Nanobody recognition of a SAV-6107-like HEPN domain-containing protein

Target, a SAV-6107-like HEPN domain-containing protein from unclassified Chloroflexota: MRDLADAEVAGLSPDRRFLIAYEAALTLATVPLFCAGYETHGAGHHWVTFQLLPHFMGEAISEVATYFESCRTKRNVGTYDRGGEISETEAGELTAEVSDFKTQVENWLRAVHPEYT

Starting nanobody, numbered sequentially along the chain: QVQLVESGGSLVQPGGSLRLSCAASGRTYDIATIGWFRQAPGKEREFVAAIRWTGERTNYADSAKGRFTLSRDNTKNTVYLQMNSLKPDDTAVYYCAASPSWHVTPDEEKYKYWGQGTQVTVSS

Co-folded model of the target and the binder:
Amino acid sequence: MRDLADAEVAGLSPDRRFLIAYEAALTLATVPLFCAGYETHGAGHHWVTFQLLPHFMGEAISEVATYFESCRTKRNVGTYDRGGEISETEAGELTAEVSDFKTQVENWLRAVHPEYT
Amino acid sequence: QVQLVESGGSLVQPGGSLRLSCAASGRTYDIATIGWFRQAPGKEREFVAAIRWTGERTNYADSAKGRFTLSRDNTKNTVYLQMNSLKPDDTAVYYCAASPSWHVTPDEEKYKYWGQGTQVTVSS
Repeated sequence: MRDLADAEVAGLSPDRRFLIAYEAALTLATVPLFCAGYETHGAGHHWVTFQLLPHFMGEAISEVATYFESCRTKRNVGTYDRGGEISETEAGELTAEVSDFKTQVENWLRAVHPEYT
Repeated sequence: QVQLVESGGSLVQPGGSLRLSCAASGRTYDIATIGWFRQAPGKEREFVAAIRWTGERTNYADSAKGRFTLSRDNTKNTVYLQMNSLKPDDTAVYYCAASPSWHVTPDEEKYKYWGQGTQVTVSS
């Protein structure tokens, strides 16, 4: 699991911290897919979507998955237009949500797939 | 399924303090939020406070702000409601409830699992 503390220790811009947190969320989201036996090879499996999370982890993850999907859109806009689109508050909020998500994935994994913990 | 068991309700004097506990068991990964609601005799059940299961986010009804504090012990799968400066108006059956909503929501309709309730009586 990626350590989110790196974003804060480095003193990075809000844009950079947001990107790091978002990438951590994507990595965490692959855990349920891996546990379900999905292949992550080939062009069709390079994309991890937060929309798949409720299918594997249940209803409790639906709203944060939607939030992460909205963050994907904002990251894409920021990539094309670098005018400081990400605020300190937005970067901090995503970082906190990803930390909570990590705990939820770990709780799920311990209960459903203890062989991987 | 998720099971919730409240405890800690009792009779207290006005100005007193009481700590309620909500112990969760079963599929606790189905929980995103734990909320406390209360129902006084002859009144509709109302929101008191809610806390995110895996984080520090909280939401307090105006009647609870400054007097009630939520906390959590993840090692015991338990949420606590510390109630201070109790008033006769706080007399009610207190219910804990669990929701899959990550928005620490006051909306009773979002809570799927409910405890049986614990009686709090504040008597002058």

All structures were computed, and every binding effect drawn from them is a prediction rather than a measurement.

1. The first variant combined P100L and S101T in the nanobody's CDR3, where proline had rested against target E59 and A60 and serine had hydrogen-bonded to target E63. The result was a large predicted loss. No reliable binding pose emerged, so contacts could not explain it.

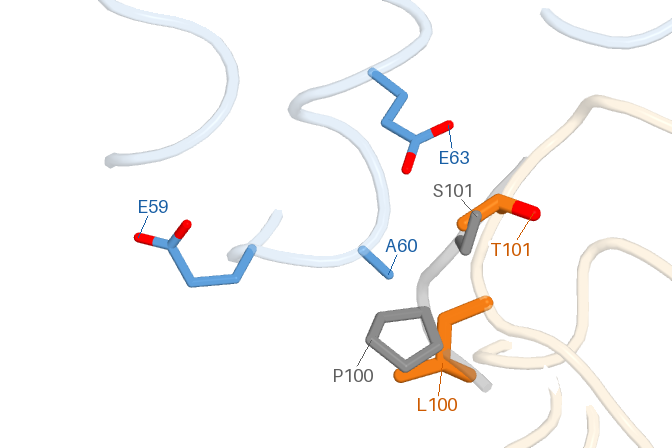
P100L and S101T beside target E59, A60 and E63, with old side chains gray, new ones orange and target residues blue. Each close-up shows one of several predicted models, with close polar atoms joined by dashes; the text goes by what most predictions agree on, which may be fewer bonds.

2. A32L enlarged a CDR1 residue that had grazed target A60, while K112R replaced the CDR3 lysine salt-bridged to target E59. The pair was predicted to destabilize the complex severely. With charge conserved, side-chain size or shape may have mattered.

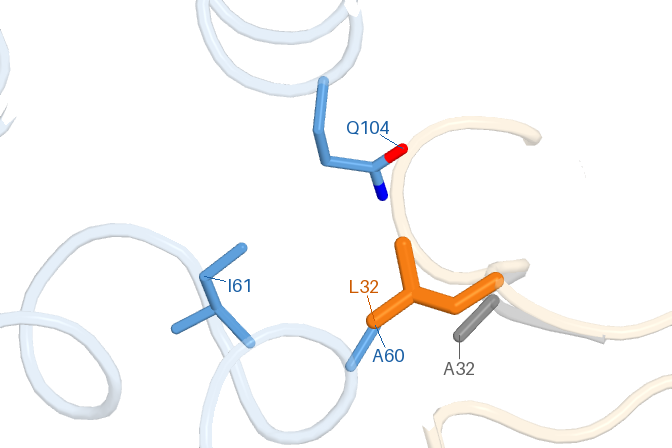
A32L overlaid on the baseline pose, near target A60, I61 and Q104.

3. D30Y and A32F put aromatic rings at CDR1 positions that had lightly touched target A60 and, for the aspartate, M57. A large predicted loss followed. There may have been too little room for the rings.

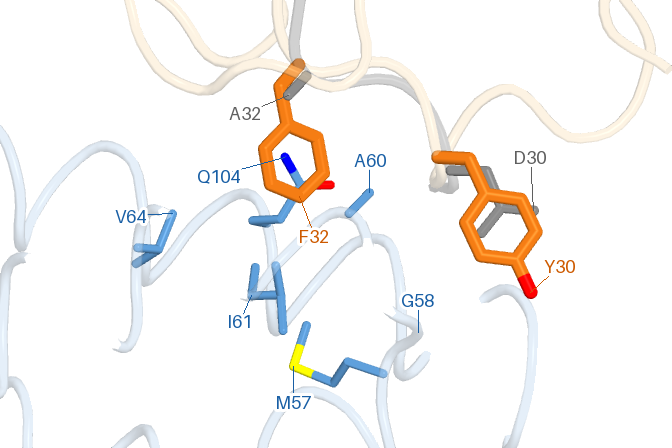
D30Y and A32F near target M57, G58, A60 and I61.

4. In CDR2, R52Y replaced an arginine salt-bridged to target E97 and D100, and W53V a tryptophan that had brushed target Q104. Predicted binding fell sharply. Losing the charge pairs was a plausible cause, although neither edit was tested alone.

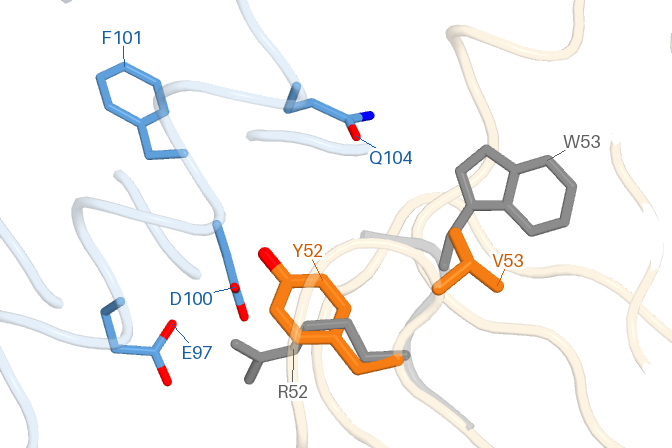
R52Y and W53V on the baseline pose, with target E97, D100 and Q104.

5. Y29I was paired with S101K. The CDR1 tyrosine had lain against target W108, A111 and V112, its backbone bonded to target Q104, while the serine had bonded to target E63. The predicted loss was large. Isoleucine may have covered the hydrophobic patch poorly, or lysine may have been too long.

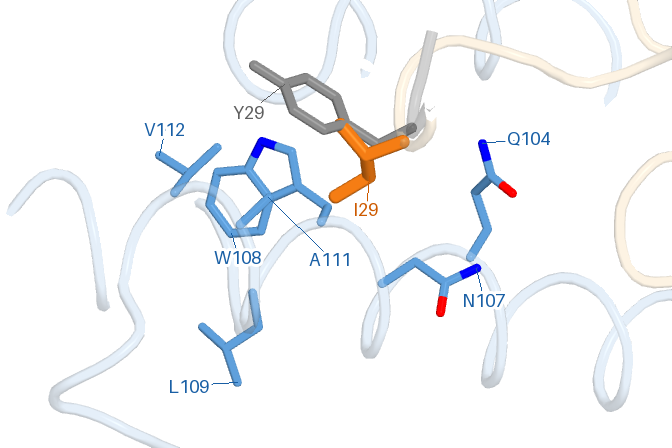
Y29I on the baseline pose, with target W108, A111 and V112.

6. W102T and K112S shortened two CDR3 side chains. Tryptophan had nestled among target I61, V64, D100 and Q104, with hydrogen bonds to A60 and E63, and lysine had paired with target E59. The edits were predicted to destabilize the complex greatly, probably because threonine could not replace the indole's broad packing.

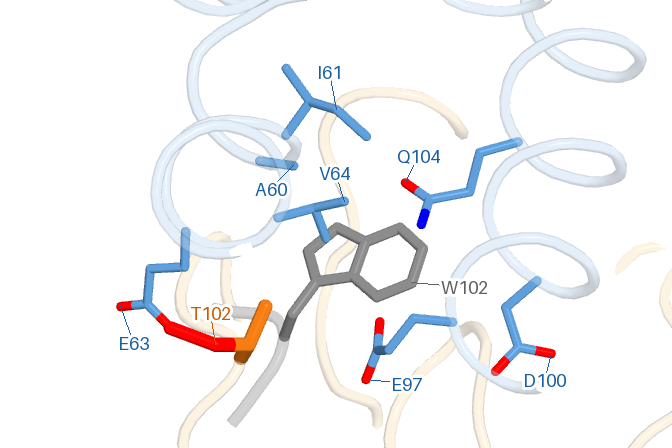
W102T among target I61, V64, D100 and Q104.

7. Y29W and D30I changed the tyrosine on the target's W108 patch and the aspartate skimming target M57 and A60. This brought a large predicted loss, with no dependable pose. A branched, nonpolar residue may have been ill suited to binder position 30.

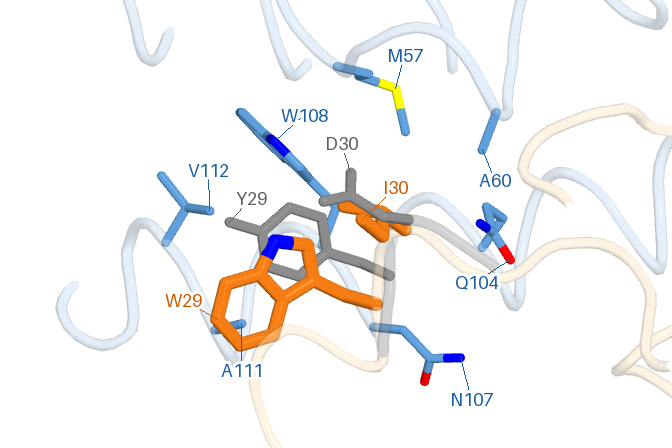
Y29W and D30I on the baseline pose, with target M57, A60 and W108.

8. T54F replaced a CDR2 threonine lying against target T103 and Q104, and S101Y the serine bonded to target E63. The modeled complex was strongly destabilized. Either ring could have crowded a site that had held a small hydroxyl-bearing residue.

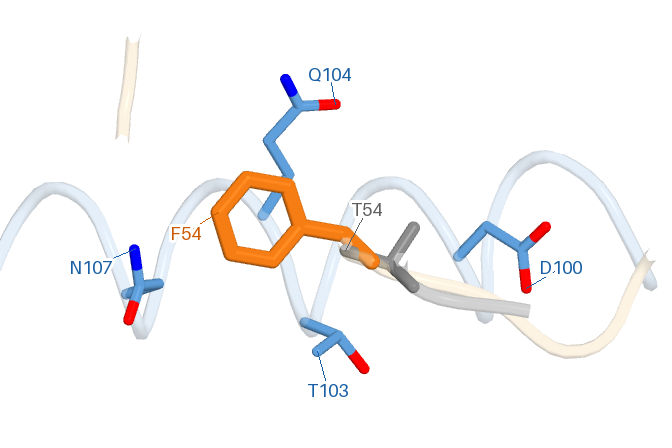
T54F beside target D100, T103, Q104 and N107.

9. T54R changed the same threonine, while H103R replaced a CDR3 histidine in marginal contact with target E63. The outcome was a large predicted loss. Nearby acidic groups were apparently not enough to accommodate both long, positive side chains.

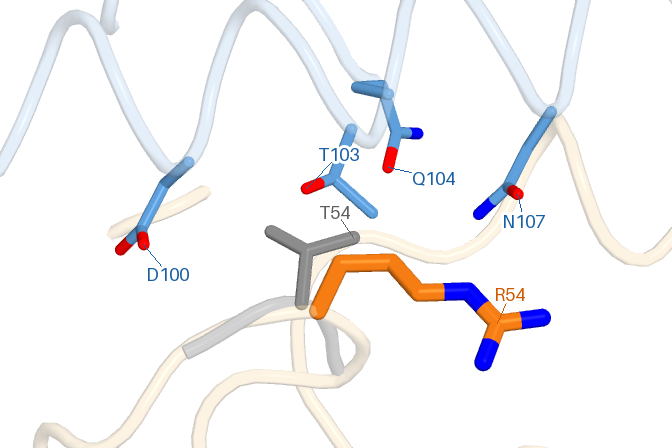
T54R on the baseline pose, with target D100, T103 and Q104.

10. Y29N and S101K replaced the tyrosine covering the target's W108 patch and the serine partner of target E63. Predicted binding was far weaker. Asparagine offered little hydrophobic surface, but S101K, shared with variant 5, could also have been responsible.

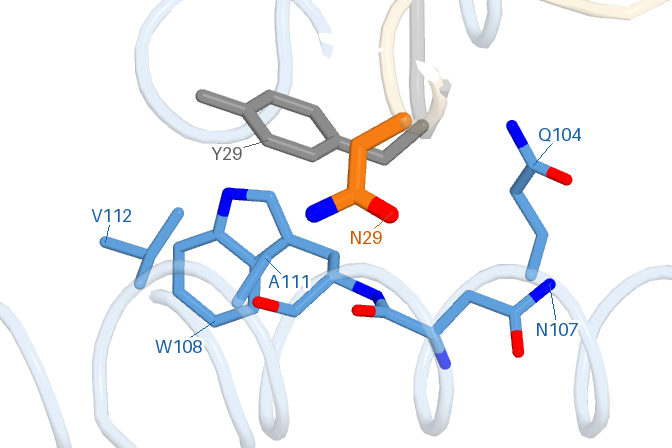
Y29N on the baseline pose, facing target W108, A111 and V112.

11. Y29V removed the ring from that patch, and P100K replaced the proline against target E59 and A60. Together they produced a large predicted loss, perhaps through reduced hydrophobic coverage or a poor fit for lysine.

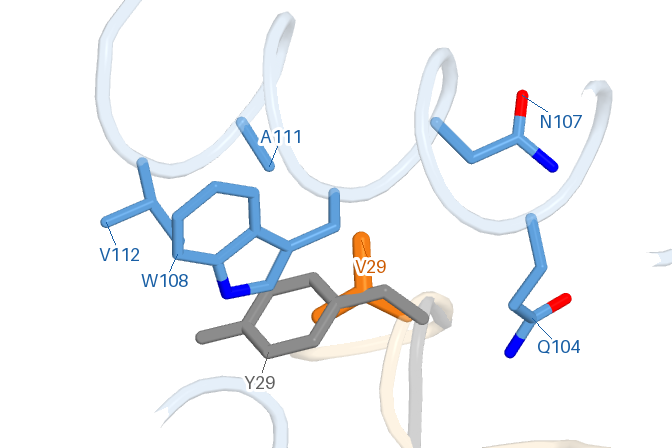
Y29V on the baseline pose, near target W108, A111 and V112.

12. Y29F removed only the hydroxyl of the tyrosine beside target W108, and D30I replaced the aspartate near target M57 and A60. The variant was predicted to destabilize the complex markedly. Suspicion fell on D30I, which had now fared badly beside two different aromatic residues.

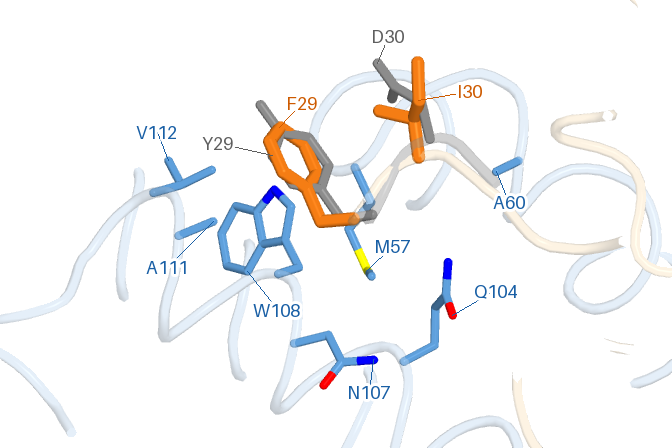
Y29F and D30I on the baseline pose, with target M57, A60 and W108.

13. Y29W and D30N altered the same two contacts, with the starting design still the baseline. The result was a predicted gain, and this variant became the baseline. Binder W29 kept the tyrosine's contacts, while N30 lightly touched target M57 through A60. Only position 30 differed from variant 7, suggesting that a small polar amide suited this stretch much better than isoleucine. Tryptophan's own contribution remained unresolved.

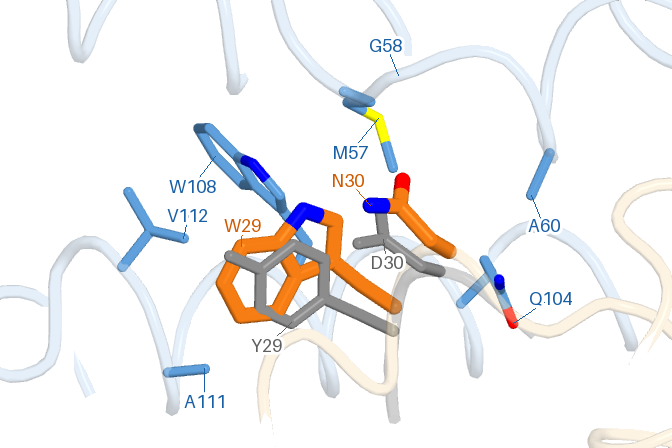
Y29W and D30N with target M57, G58, A60 and W108.

14. W29Y and W102Y exchanged two tryptophans for tyrosines, one on the target's W108 patch and the other among target I61, V64, D100 and Q104. A large predicted loss left the baseline unchanged. Aromatic character alone seemed insufficient at one or both sites.

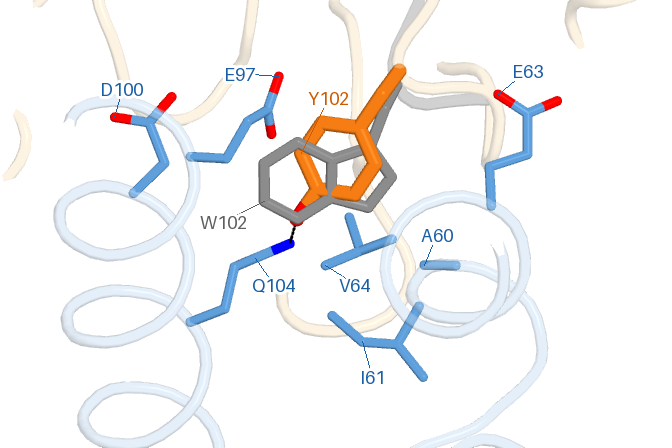
W102Y among target I61, V64, D100 and Q104.

15. E56R reversed the charge of a CDR2 residue with no persistent target contact, and S101T replaced the serine bonded to target E63. The pair was predicted to stabilize the complex and was carried forward. Binder R56 lay against target S99 and D100 and formed a salt bridge with the latter, while binder T101 only grazed target E63. New hydrogen bonds joined binder T54 to target D100 and the binder N74 backbone to target R110, but binder W29 lost its backbone bond to target Q104. Binder W102 gained packing against target E63, giving up its packing with I61 and its bond to A60. Better charge complementarity was the likeliest benefit, though the edits were not separated.

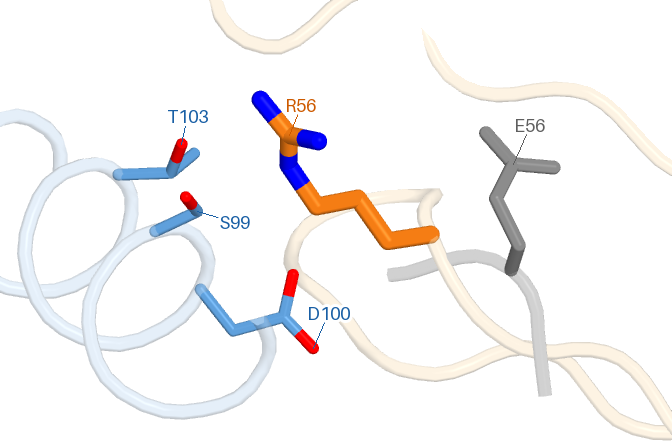
E56R beside target S99, D100 and T103.

16. N30Y replaced the asparagine skirting target M57 through A60, and P100R the proline resting on target E59 and A60. The predicted loss was large. Two bulky residues may have crowded the same short target segment.

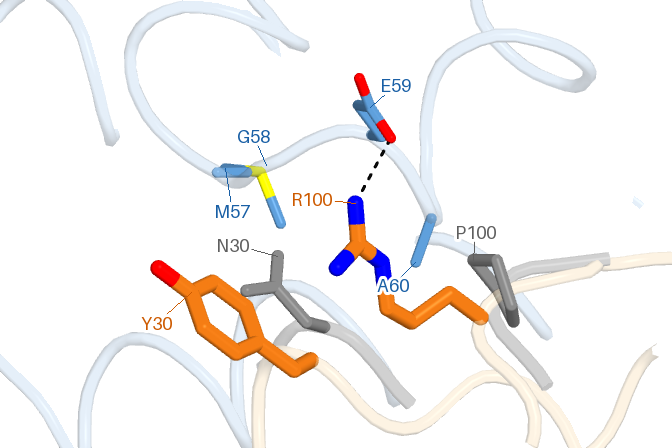
N30Y and P100R along target M57, G58, E59 and A60.

17. P100L changed that proline, and K112S removed the lysine salt-bridged to target E59. A predicted gain made this the new baseline. Leucine retained the packing against target E59 and A60, whereas serine made no lasting contact. Binder N30 settled against target G58 and hydrogen-bonded to the backbone of E59 and A60, while binder N74 lost its bond to target R110. Closer seating of CDR1 may have outweighed the lost bonds. The design now contained both edits of variant 1, so their effect apparently depended on the surrounding sequence.

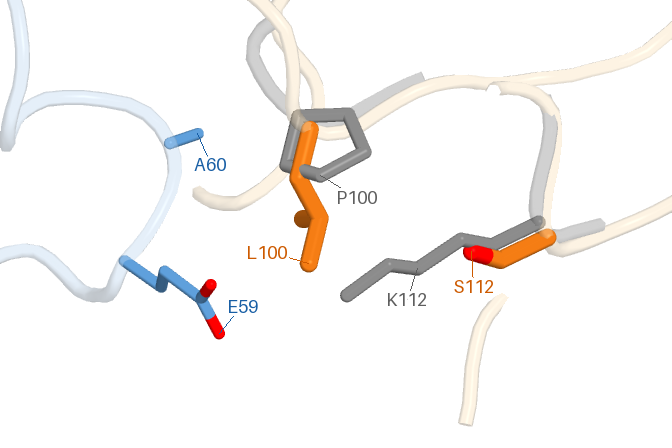
P100L and K112S near target E59 and A60.

18. W29Y and R56E restored two starting residues. In the baseline, tryptophan had covered target M57, W108, A111 and V112, its backbone again bonded to Q104. Arginine had touched target S99, paired with D100 and hydrogen-bonded to T103. The reversions were predicted to destabilize the complex severely and were dropped. Repulsion from target D100, a smaller ring on the hydrophobic patch, or both could have accounted for this.

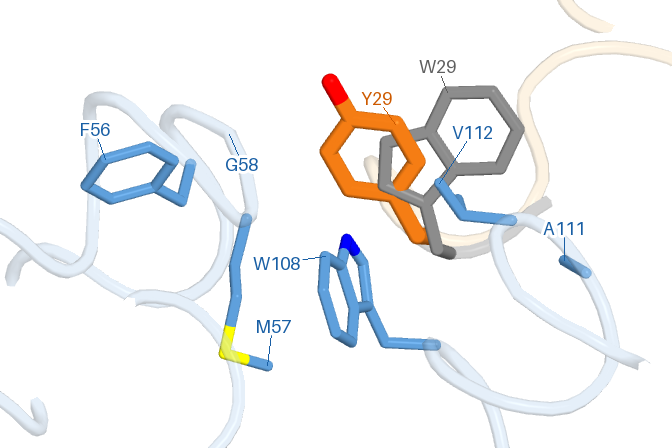
W29Y on the baseline pose, with target M57, W108, A111 and V112.

Variant 17 was the best overall, carrying Y29W, D30N, E56R, P100L, S101T and K112S. It showed a large predicted gain over the start, and its interface was modeled with moderate confidence.

Final nanobody: QVQLVESGGSLVQPGGSLRLSCAASGRTWNIATIGWFRQAPGKEREFVAAIRWTGRRTNYADSAKGRFTLSRDNTKNTVYLQMNSLKPDDTAVYYCAASLTWHVTPDEEKYSYWGQGTQVTVSS

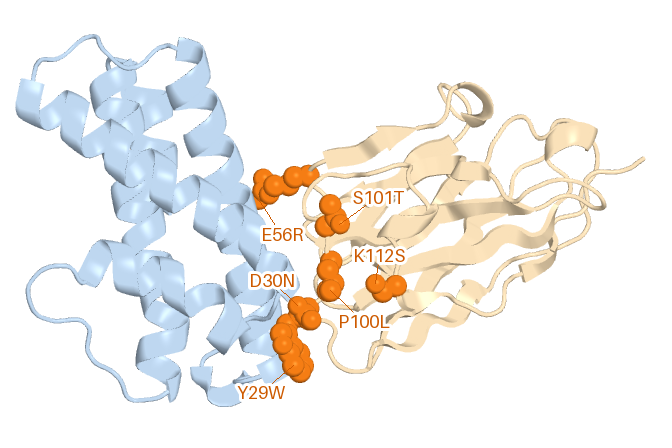
The final complex, with the target pale blue, the binder pale orange and side chains that differ from the start as orange spheres.

Against this target, the predictions favored two large aromatic anchors: binder W29 on the hydrophobic patch around target W108, and binder W102 between the helical surfaces bearing target V64 and Q104. They also favored a positive CDR2, with R52, R56 and R57 meeting target E97 and D100 and a compact T54 alongside. Near target G58 to A60, the preferred binder offered N30 for hydrogen bonds to the target backbone, a small A32 and a nonpolar L100. The salt bridge from binder position 112 was dispensable in that setting.

Because edits came in pairs, the cautions about single positions are inferences. The predictions disfavored variants that shrank either anchor, removed binder R52, returned an acid to position 56, put isoleucine or tyrosine at 30, or placed large side chains at 32, 54 or 101.